Side-chain changes in a nanobody against an actinomycete carrier domain-containing protein

The starting design is a nanobody (VHH) modelled with all three CDR loops against a mostly helical surface of its target, a carrier domain-containing protein from Actinomycetes. The structures here are computer models, and every effect on binding is predicted from them rather than measured.

Target, possibly one domain of the full protein: MTEDDYATALVRYVGGELLPGDARDGLTDTTPLMESGLLDSLRVALLLTHIRDEFGLYVSPAKIDAHHFRDIRTIAAMLHGLALENETQGEPA

Starting design: QLQLVESGGGLVQAGGSMRLSCAASRNVKLGRSGWHRQAPGKQRELVAKIGNYYIEYADSVKGRFTISRDNTKNTVYLQMNSLKVEDTAVYYCAAYDLTENKRYWGQGTQVTVSS

Backbone model:
């Protein structure tokens, strides 16, 4: 999957399961998530569980911060990088 | 333990079609699921993967293969059209059990495409 593929899947998940209906109409891959308060600690935990279950990717606790979770584009870039590392080091997810 | 049972493999002529099925042995919630294949002398490779919000295909099968899933039957399907000799491999189902947080593999089904 490309970075864009991750971003598309994440927009669908965040808009469909994490955000209230009114917020999803304006959601894009560059919508501020942390600054806006759309991602609180509960929603970050749900998102991490989704990333594991949906993509088979593990996000290190050291990367769980406002910079890495700024928006869906930034998250998607991180996931794409993690997926490339897994392809060179282990079995596919 | 969860068992994944593949079915639908066999011999088919080039240009033909075949449908693979993979059924879970008990009623479980499945996360990501997919099909991998291994040709003789090659490493196992991803063919197709399906999640709740995405579908991924290997470049070599895009436009020819279609993955689908019936969550009510806990069954994953692979429709293979326009088959080529290069598609000859053992096909393995993989699925993630959300309850156990564990990935399971089927034992594989042989697909042989003759020219």
């Amino acid at each position: 999957m490309t970075e864009d593929d991750y971003a598309t899947a994440l927009v669908r998940y965040v808009g469909g399961e994490l955000l209230p209906g009114d917020a999803r109409d304006g959601l894009t891959d560059t919508t501020p998530l942390m600054e806006s308060g759309l991602l609180d600690s509960l929603r970050v935990a749900l998102l991490l569980t989704h990333i594991r279950d949906e993509f088979g990717l593990y996000v290190s606790p050291a990367k769980i911060d406002a910079h890495h979770f700024r928006d869906i584009r930034t998250i998607a870039a991180m996931l794409h990088g993690l997926a490339l590392e897994n392809e060179t080091q282990g079995e596919p997810a | 333990q969860l068992q994944l049972v593949e079915s639908g493999g066999g011999l088919v002529q080039a240009g033909g079609s075949m449908r693979l099925s993979c059924a879970a042995s008990r009623n479980v919630k499945l996360g990501r699921s997919g099909w991998h294949r291994q040709a003789p002398g090659k490493q196992r490779e991803l063919v197709a993967k399906i999640g709740n919000y995405y579908i991924e295909y290997a470049d070599s099968v895009k436009g020819r293969f279609t993955i689908s899933r019936d969550n009510t039957k806990n069954t994953v399907y692979l429709q293979m059209n326009s088959l080529k000799v290069e598609d000859t491999a053992v096909y393995y189902c993989a699925a993630y059990d959300l309850t156990e947080n564990k990935r399971y593999w089927g034992q594989g089904t042989q697909v042989t495409v003759s020219s």

Numbering runs sequentially along each chain, with no antibody scheme. In CDR1, binder R32 lies along target residues R52 to G56, where a helix ends. In CDR2, binder Y53 sits among target A9, R12, Y13, E17 and H50, while binder N52, Y54 and E56 between them reach target M1, E54 and F55. In CDR3, binder Y96, L98 and N101 gather around target R52 and D53, and binder R103 meets the target's C-terminal P92 and A93. Each round changes binder residues in the working design, the best one so far.

1. R32A removes a CDR1 arginine that hydrogen-bonds to the backbone of target R52 and D53 and rests against E54, F55 and G56. Predicted affinity decreases sharply. The variant cannot be placed reliably on the target, which suggests that the long, hydrogen-donating side chain anchors the nanobody at this helix end.

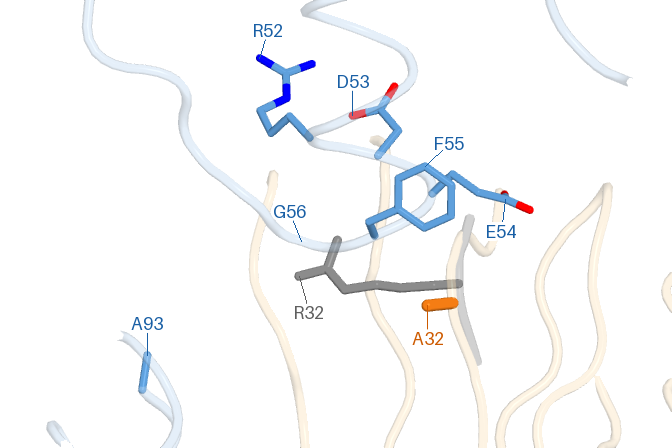
R32A is shown beside target R52 to G56, with the old side chain in gray, the new one in orange and target residues in blue. Only one of the repeated predictions is pictured each time, with dashes for its possible hydrogen bonds; a bond that most other predictions lack is treated as absent in the text.

2. Y53A/E56R alters CDR2, where the tyrosine touches target A9, R12, Y13 and H50 and hydrogen-bonds to E17, and the glutamate bonds to the backbone of target M1. The pair comes out far behind in the prediction. No dependable binding geometry emerges, and either the lost ring or the reversed charge could be responsible.

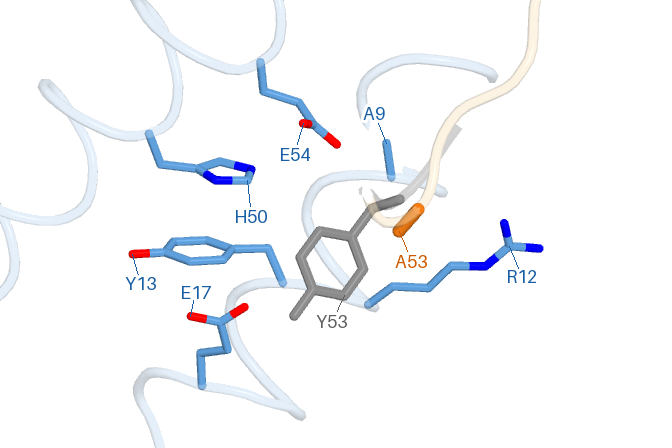
Y53A is laid onto the earlier design's pose among target A9, R12, Y13, E17 and H50.

3. Y53K/L98F replaces the same tyrosine with lysine and enlarges the CDR3 leucine that leans on target D53. The modelled interaction gets much weaker, and the binder's position becomes uncertain. Lysine could in principle pair with target E17, but it may be a poor substitute for a flat ring. Its effect cannot be separated from that of L98F.

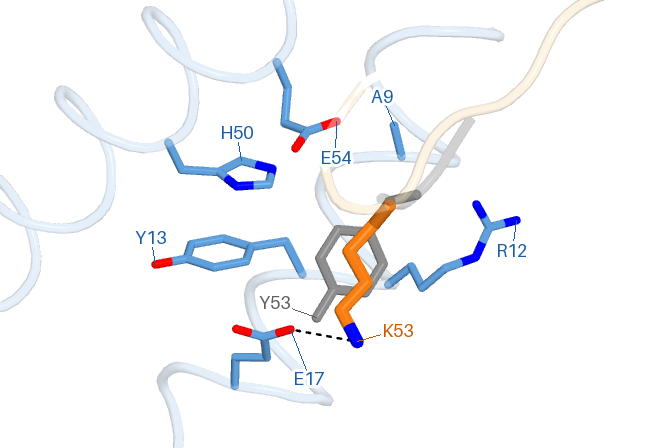
Y53K is shown with target A9, R12, Y13, E17 and H50.

4. R32A/Y96F takes the arginine away from the target's helix end and strips the hydroxyl from binder Y96, which hydrogen-bonds to target R52 and touches D53. This is a far poorer predicted binder, with no trustworthy placement. Since R32A does as much alone, the round shows only that Y96F does not rescue it.

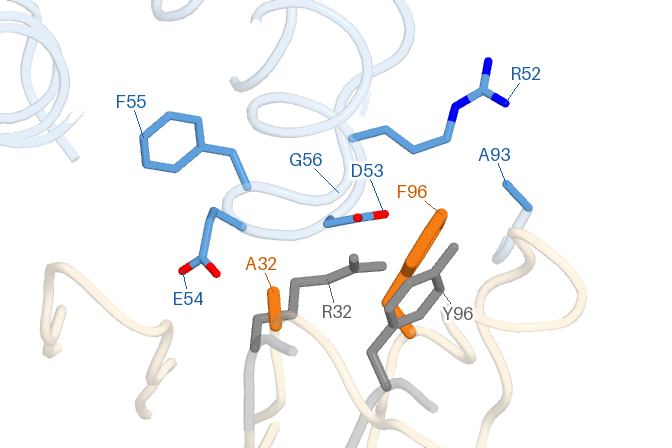
R32A/Y96F is shown near target R52 to G56 and A93.

5. Y54F/N101Q removes the hydroxyl from a tyrosine that lies against target M1, E54 and F55 and bonds to the E54 backbone, and lengthens an asparagine that bonds to target R52. Predicted affinity increases, and both changes enter the working design. Binder F54 keeps the same neighbours without the hydrogen bond, Q101 only grazes target T49 and D53, and binder Y96 loses its bond to target R52. These losses do not explain the gain. A less polar ring may suit target M1 and F55, but neither change is tested alone.

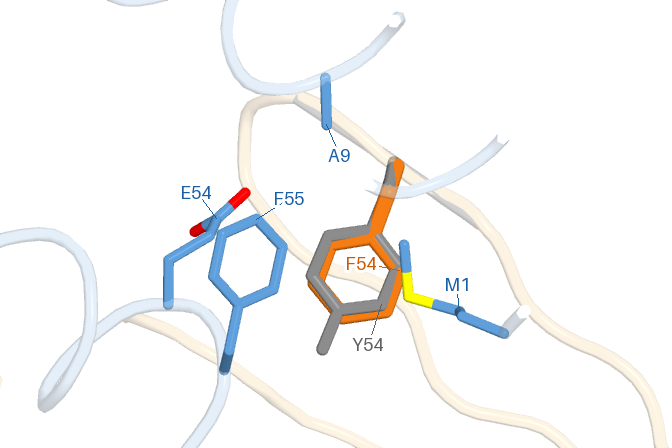
Y54F is shown with target M1, A9, E54 and F55.

6. R32E/R103F replaces two arginines, the first bonded to the backbone of target R52 and D53, the second now bonded to the backbone of target A93. The variant falls far behind the working design in the prediction and has no well-defined arrangement. Glutamate cannot donate hydrogen bonds as arginine does, and target D53 and E54 probably repel it, although R103F may also contribute.

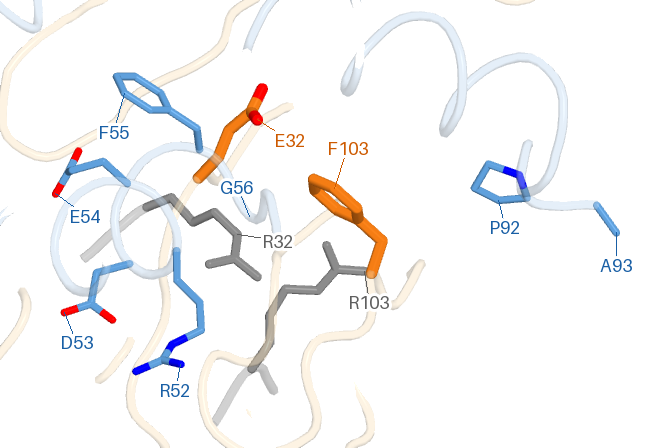
R32E/R103F is shown with target R52 to G56, P92 and A93.

7. Y53I puts a branched aliphatic residue in place of the ring that spans target A9, R12, Y13 and H50 and bonds to E17. A large decrease in predicted affinity follows, and the model cannot settle how the proteins meet. Hydrophobic character alone seems insufficient here, as isoleucine has neither the reach nor the hydroxyl of tyrosine.

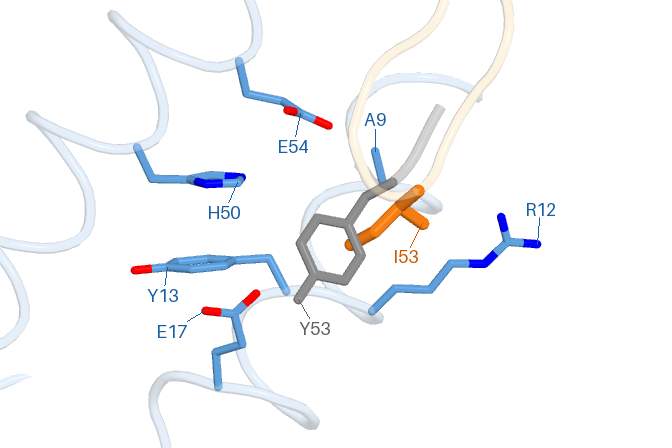
Y53I is overlaid on the earlier design's pose beside target A9, R12, Y13, E17 and H50.

8. F54V shrinks the binder side chain that rests on target M1, E54 and F55. The modelled interaction becomes far weaker. Valine still touches target M1 and makes a backbone hydrogen bond to E54, but no longer reaches F55. Next door, binder Y53 trades close contact with target E17 for E54. The ring probably both covers target F55 and helps seat its neighbour.

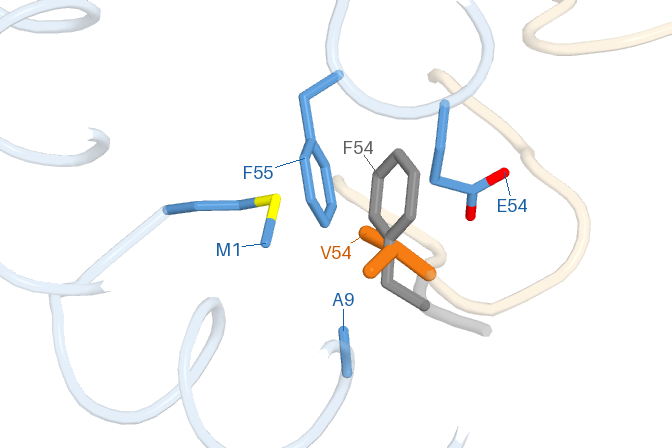
F54V is shown with target M1, A9, E54 and F55.

9. K49R exchanges a CDR2 lysine, in only faint contact with target F55 and A93, for arginine. The result is a better predicted binder, and R49 is carried forward with F54 and Q101. The arginine hydrogen-bonds to the backbone of target F55. With the charge unchanged, the gain plausibly comes from the longer reach and additional donors of the guanidinium group.

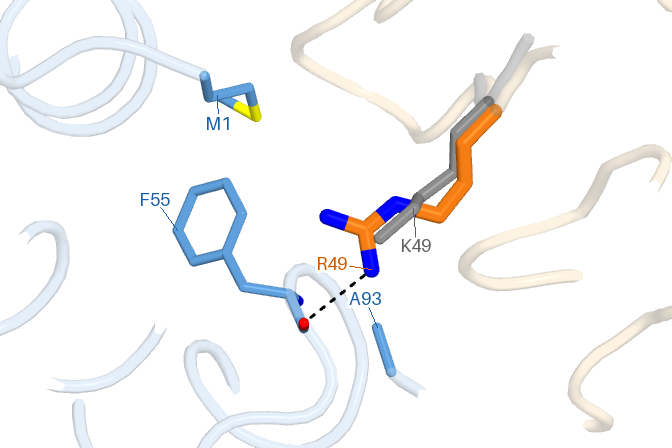
K49R is shown with target M1, F55 and A93.

10. E56Y/Q101D replaces the glutamate that touches and hydrogen-bonds to target M1, along with the glutamine that skims target T49 and D53. Predicted affinity drops steeply, leaving no reliable picture of the contacts. Tyrosine may fit poorly at the target's N-terminus, aspartate may be repelled by target D53, or both.

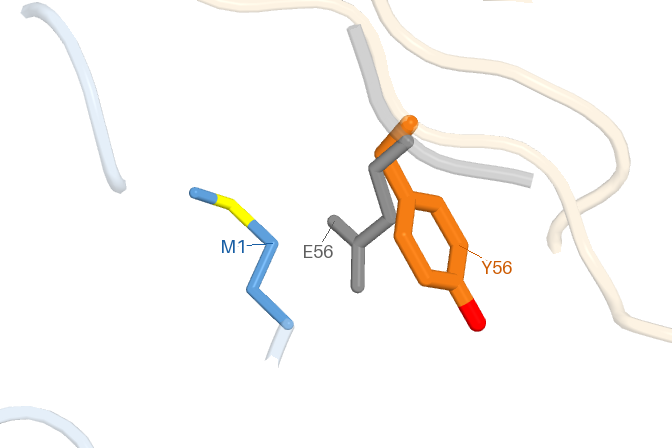
E56Y is shown next to target M1.

11. Q101K places a positive charge where the glutamine lightly brushes target T49 and D53. Predicted affinity is essentially unchanged, so the working design keeps Q101. The lysine does lie against target D53 and forms a salt bridge with it. The cost of desolvating the charges and ordering a flexible side chain may cancel the benefit.

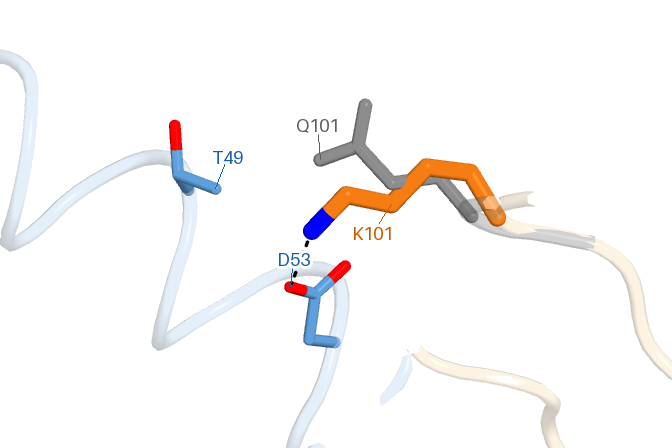
Q101K is shown with target T49 and D53.

12. R32A/E56A truncates two side chains that bond to the target backbone, the arginine at R52 and D53 and the glutamate at M1. In the prediction this variant comes out far behind, without a credible docked position. The damage from R32A in round 1 could account for this, so the cost of E56A remains unknown.

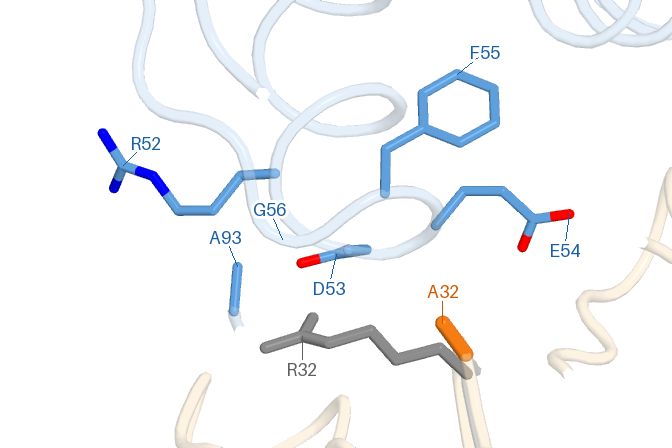
R32A is shown with target R52 to G56 and A93.

13. R32Y/R49V removes both arginines at the target's helix end, one bonded to the backbone of target R52 and D53, the other to that of F55. The modelled interaction weakens greatly, and the orientation of the binder is unresolved. Both changes give up positive charge and hydrogen-bond donors, which the bulk of tyrosine apparently cannot make up for.

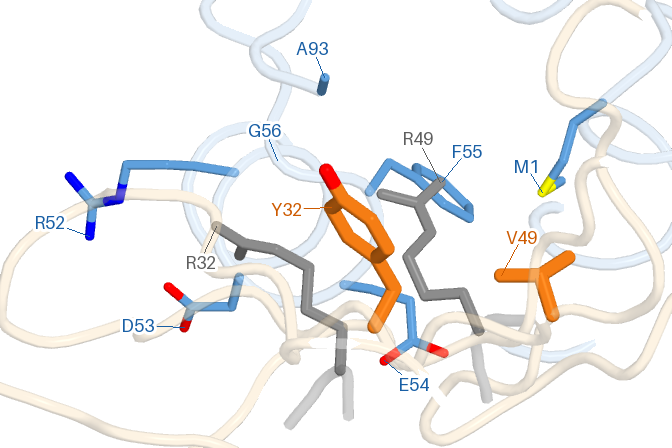
R32Y/R49V is shown with target M1, R52 to G56 and A93.

14. F54L substitutes leucine for the ring lying on target M1, E54 and F55. It gives a much poorer predicted binder. Leucine retains contact with target M1 and F55 and forms a backbone hydrogen bond to E54, but no longer rests against that residue. Binder Y53 gains contact with target E54 and loses A9. Valine and leucine thus both give up packing against target E54 and disturb the adjacent tyrosine, which points to a need for the broad aromatic face.

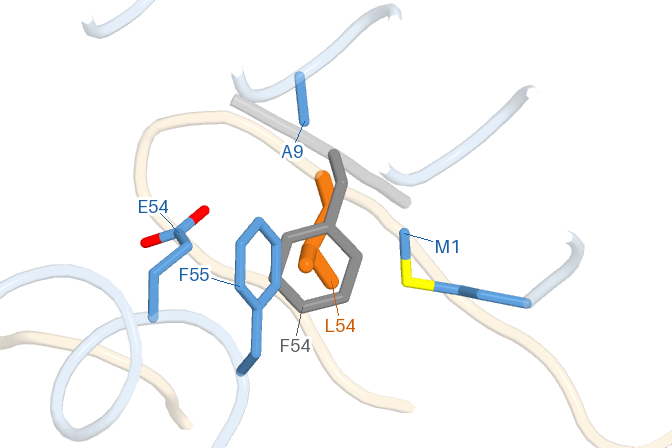
F54L is shown with target M1, A9, E54 and F55.

15. Y53L brings leucine to the site where tyrosine contacts target A9, R12, Y13 and H50 and bonds to E17. Predicted affinity decreases by a wide margin, and the complex is too uncertain to read. Leucine fares like isoleucine, so the likely problem is the missing ring or hydroxyl, regardless of where the chain branches.

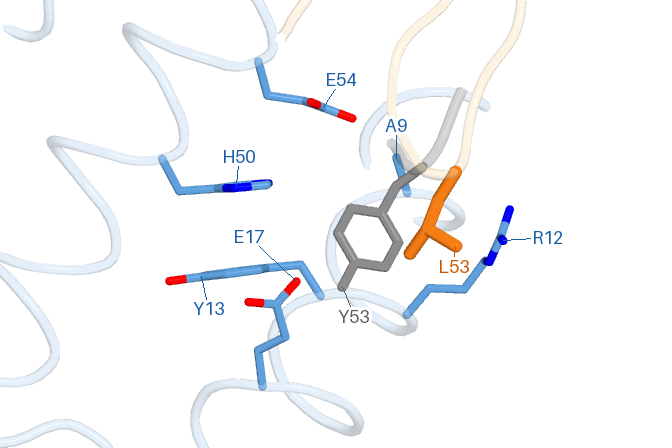
Y53L is superposed on the earlier design's pose with target A9, R12, Y13, E17 and H50.

16. Y53D/R103M swaps that tyrosine for a short acid and replaces the arginine bonded to the backbone of target A93. The pair trails far behind in the prediction. Binder D53 still touches target A9 and R12 and keeps the backbone bond to E54, but loses Y13, E17 and H50 and brings its negative charge close to E54. Binder M103 finds no lasting partner, and binder R32 loses contact with target E54. Reduced coverage and repulsion probably both matter, though the share of each change is unknown.

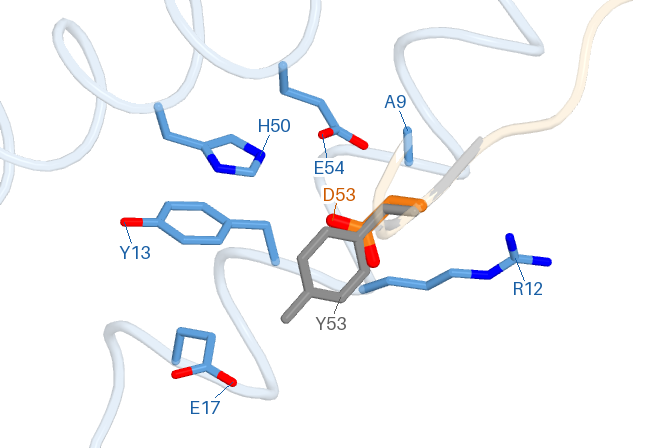
Y53D is shown with target A9, R12, Y13, E17, H50 and E54.

17. G31R/E56D adds a side chain at a CDR1 glycine that scarcely meets target D53 and shortens the glutamate bonded to target M1. The modelled interaction gets weaker, a clear but not drastic loss. Binder R31 now rests on target D53, while binder D56 touches M1 without the hydrogen bond. Binder R32 gains contact with target F55, but R49 loses its bond there, and binder Y96 lets go of target D53 altogether. The new arginine may displace Y96, and aspartate may be too short to bond to M1.

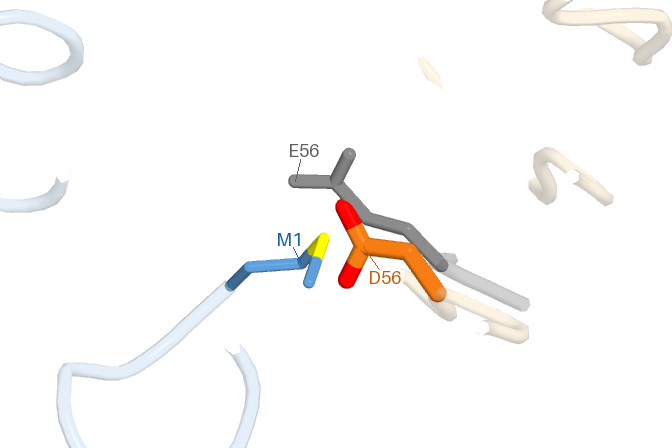
E56D is shown next to target M1.

18. R49I puts isoleucine in place of the arginine that hydrogen-bonds to the backbone of target F55. Predicted affinity decreases greatly. Isoleucine makes no consistent contact with the target, and binder R32 comes away from target E54. A new hydrogen bond from binder Q101 to target D53 does not compensate. Together with round 9, this suggests that position 49 needs a long hydrogen-bond donor.

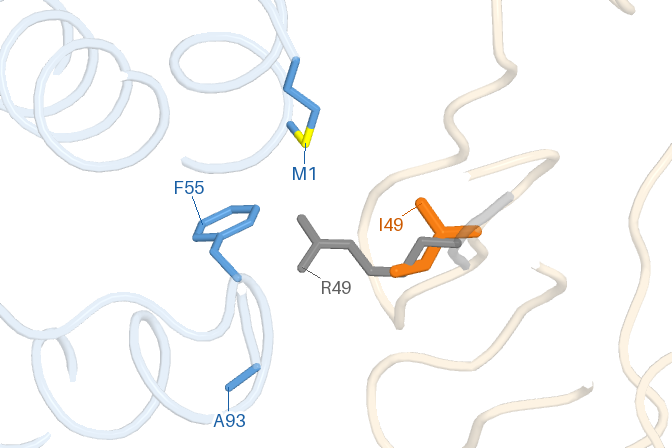
R49I is shown with target M1, F55 and A93.

The best design overall is the one reached in round 9, carrying K49R/Y54F/N101Q. It comes out far ahead of the starting design in the prediction, and its interface is modelled with moderate confidence.

Final design: QLQLVESGGGLVQAGGSMRLSCAASRNVKLGRSGWHRQAPGKQRELVARIGNYFIEYADSVKGRFTISRDNTKNTVYLQMNSLKVEDTAVYYCAAYDLTEQKRYWGQGTQVTVSS

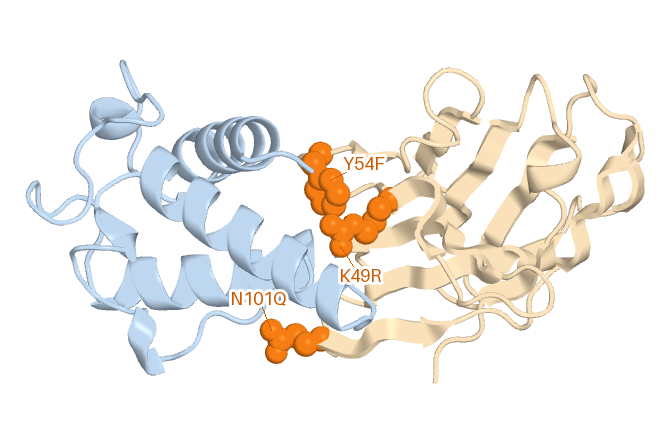
The whole final complex is shown with the target in pale blue, the binder in pale orange and the side chains changed by K49R/Y54F/N101Q as orange spheres.

The predictions favor a binder that holds the backbone at the end of the target's helix with arginines: binder R32 at target R52 and D53, and binder R49 at target F55. They also favor two adjacent aromatic residues in CDR2. Position 53 does best with tyrosine, which spans target A9, R12, Y13 and H50 and bonds to E17, while phenylalanine at position 54 covers target M1, E54 and F55. Binder E56, Y96, L98 and R103 add contacts with target M1, D53 and A93 and are reasonable to retain, although none is changed alone. Position 101 accepts glutamine or lysine about equally, so an added salt bridge need not increase predicted affinity.

The predictions argue against truncating binder R32 and against branched aliphatic residues at positions 49, 53 and 54. With less certainty, because the evidence comes from paired changes, they also discourage acidic residues at binder positions 32, 53 and 101, close to the target's own D53 and E54.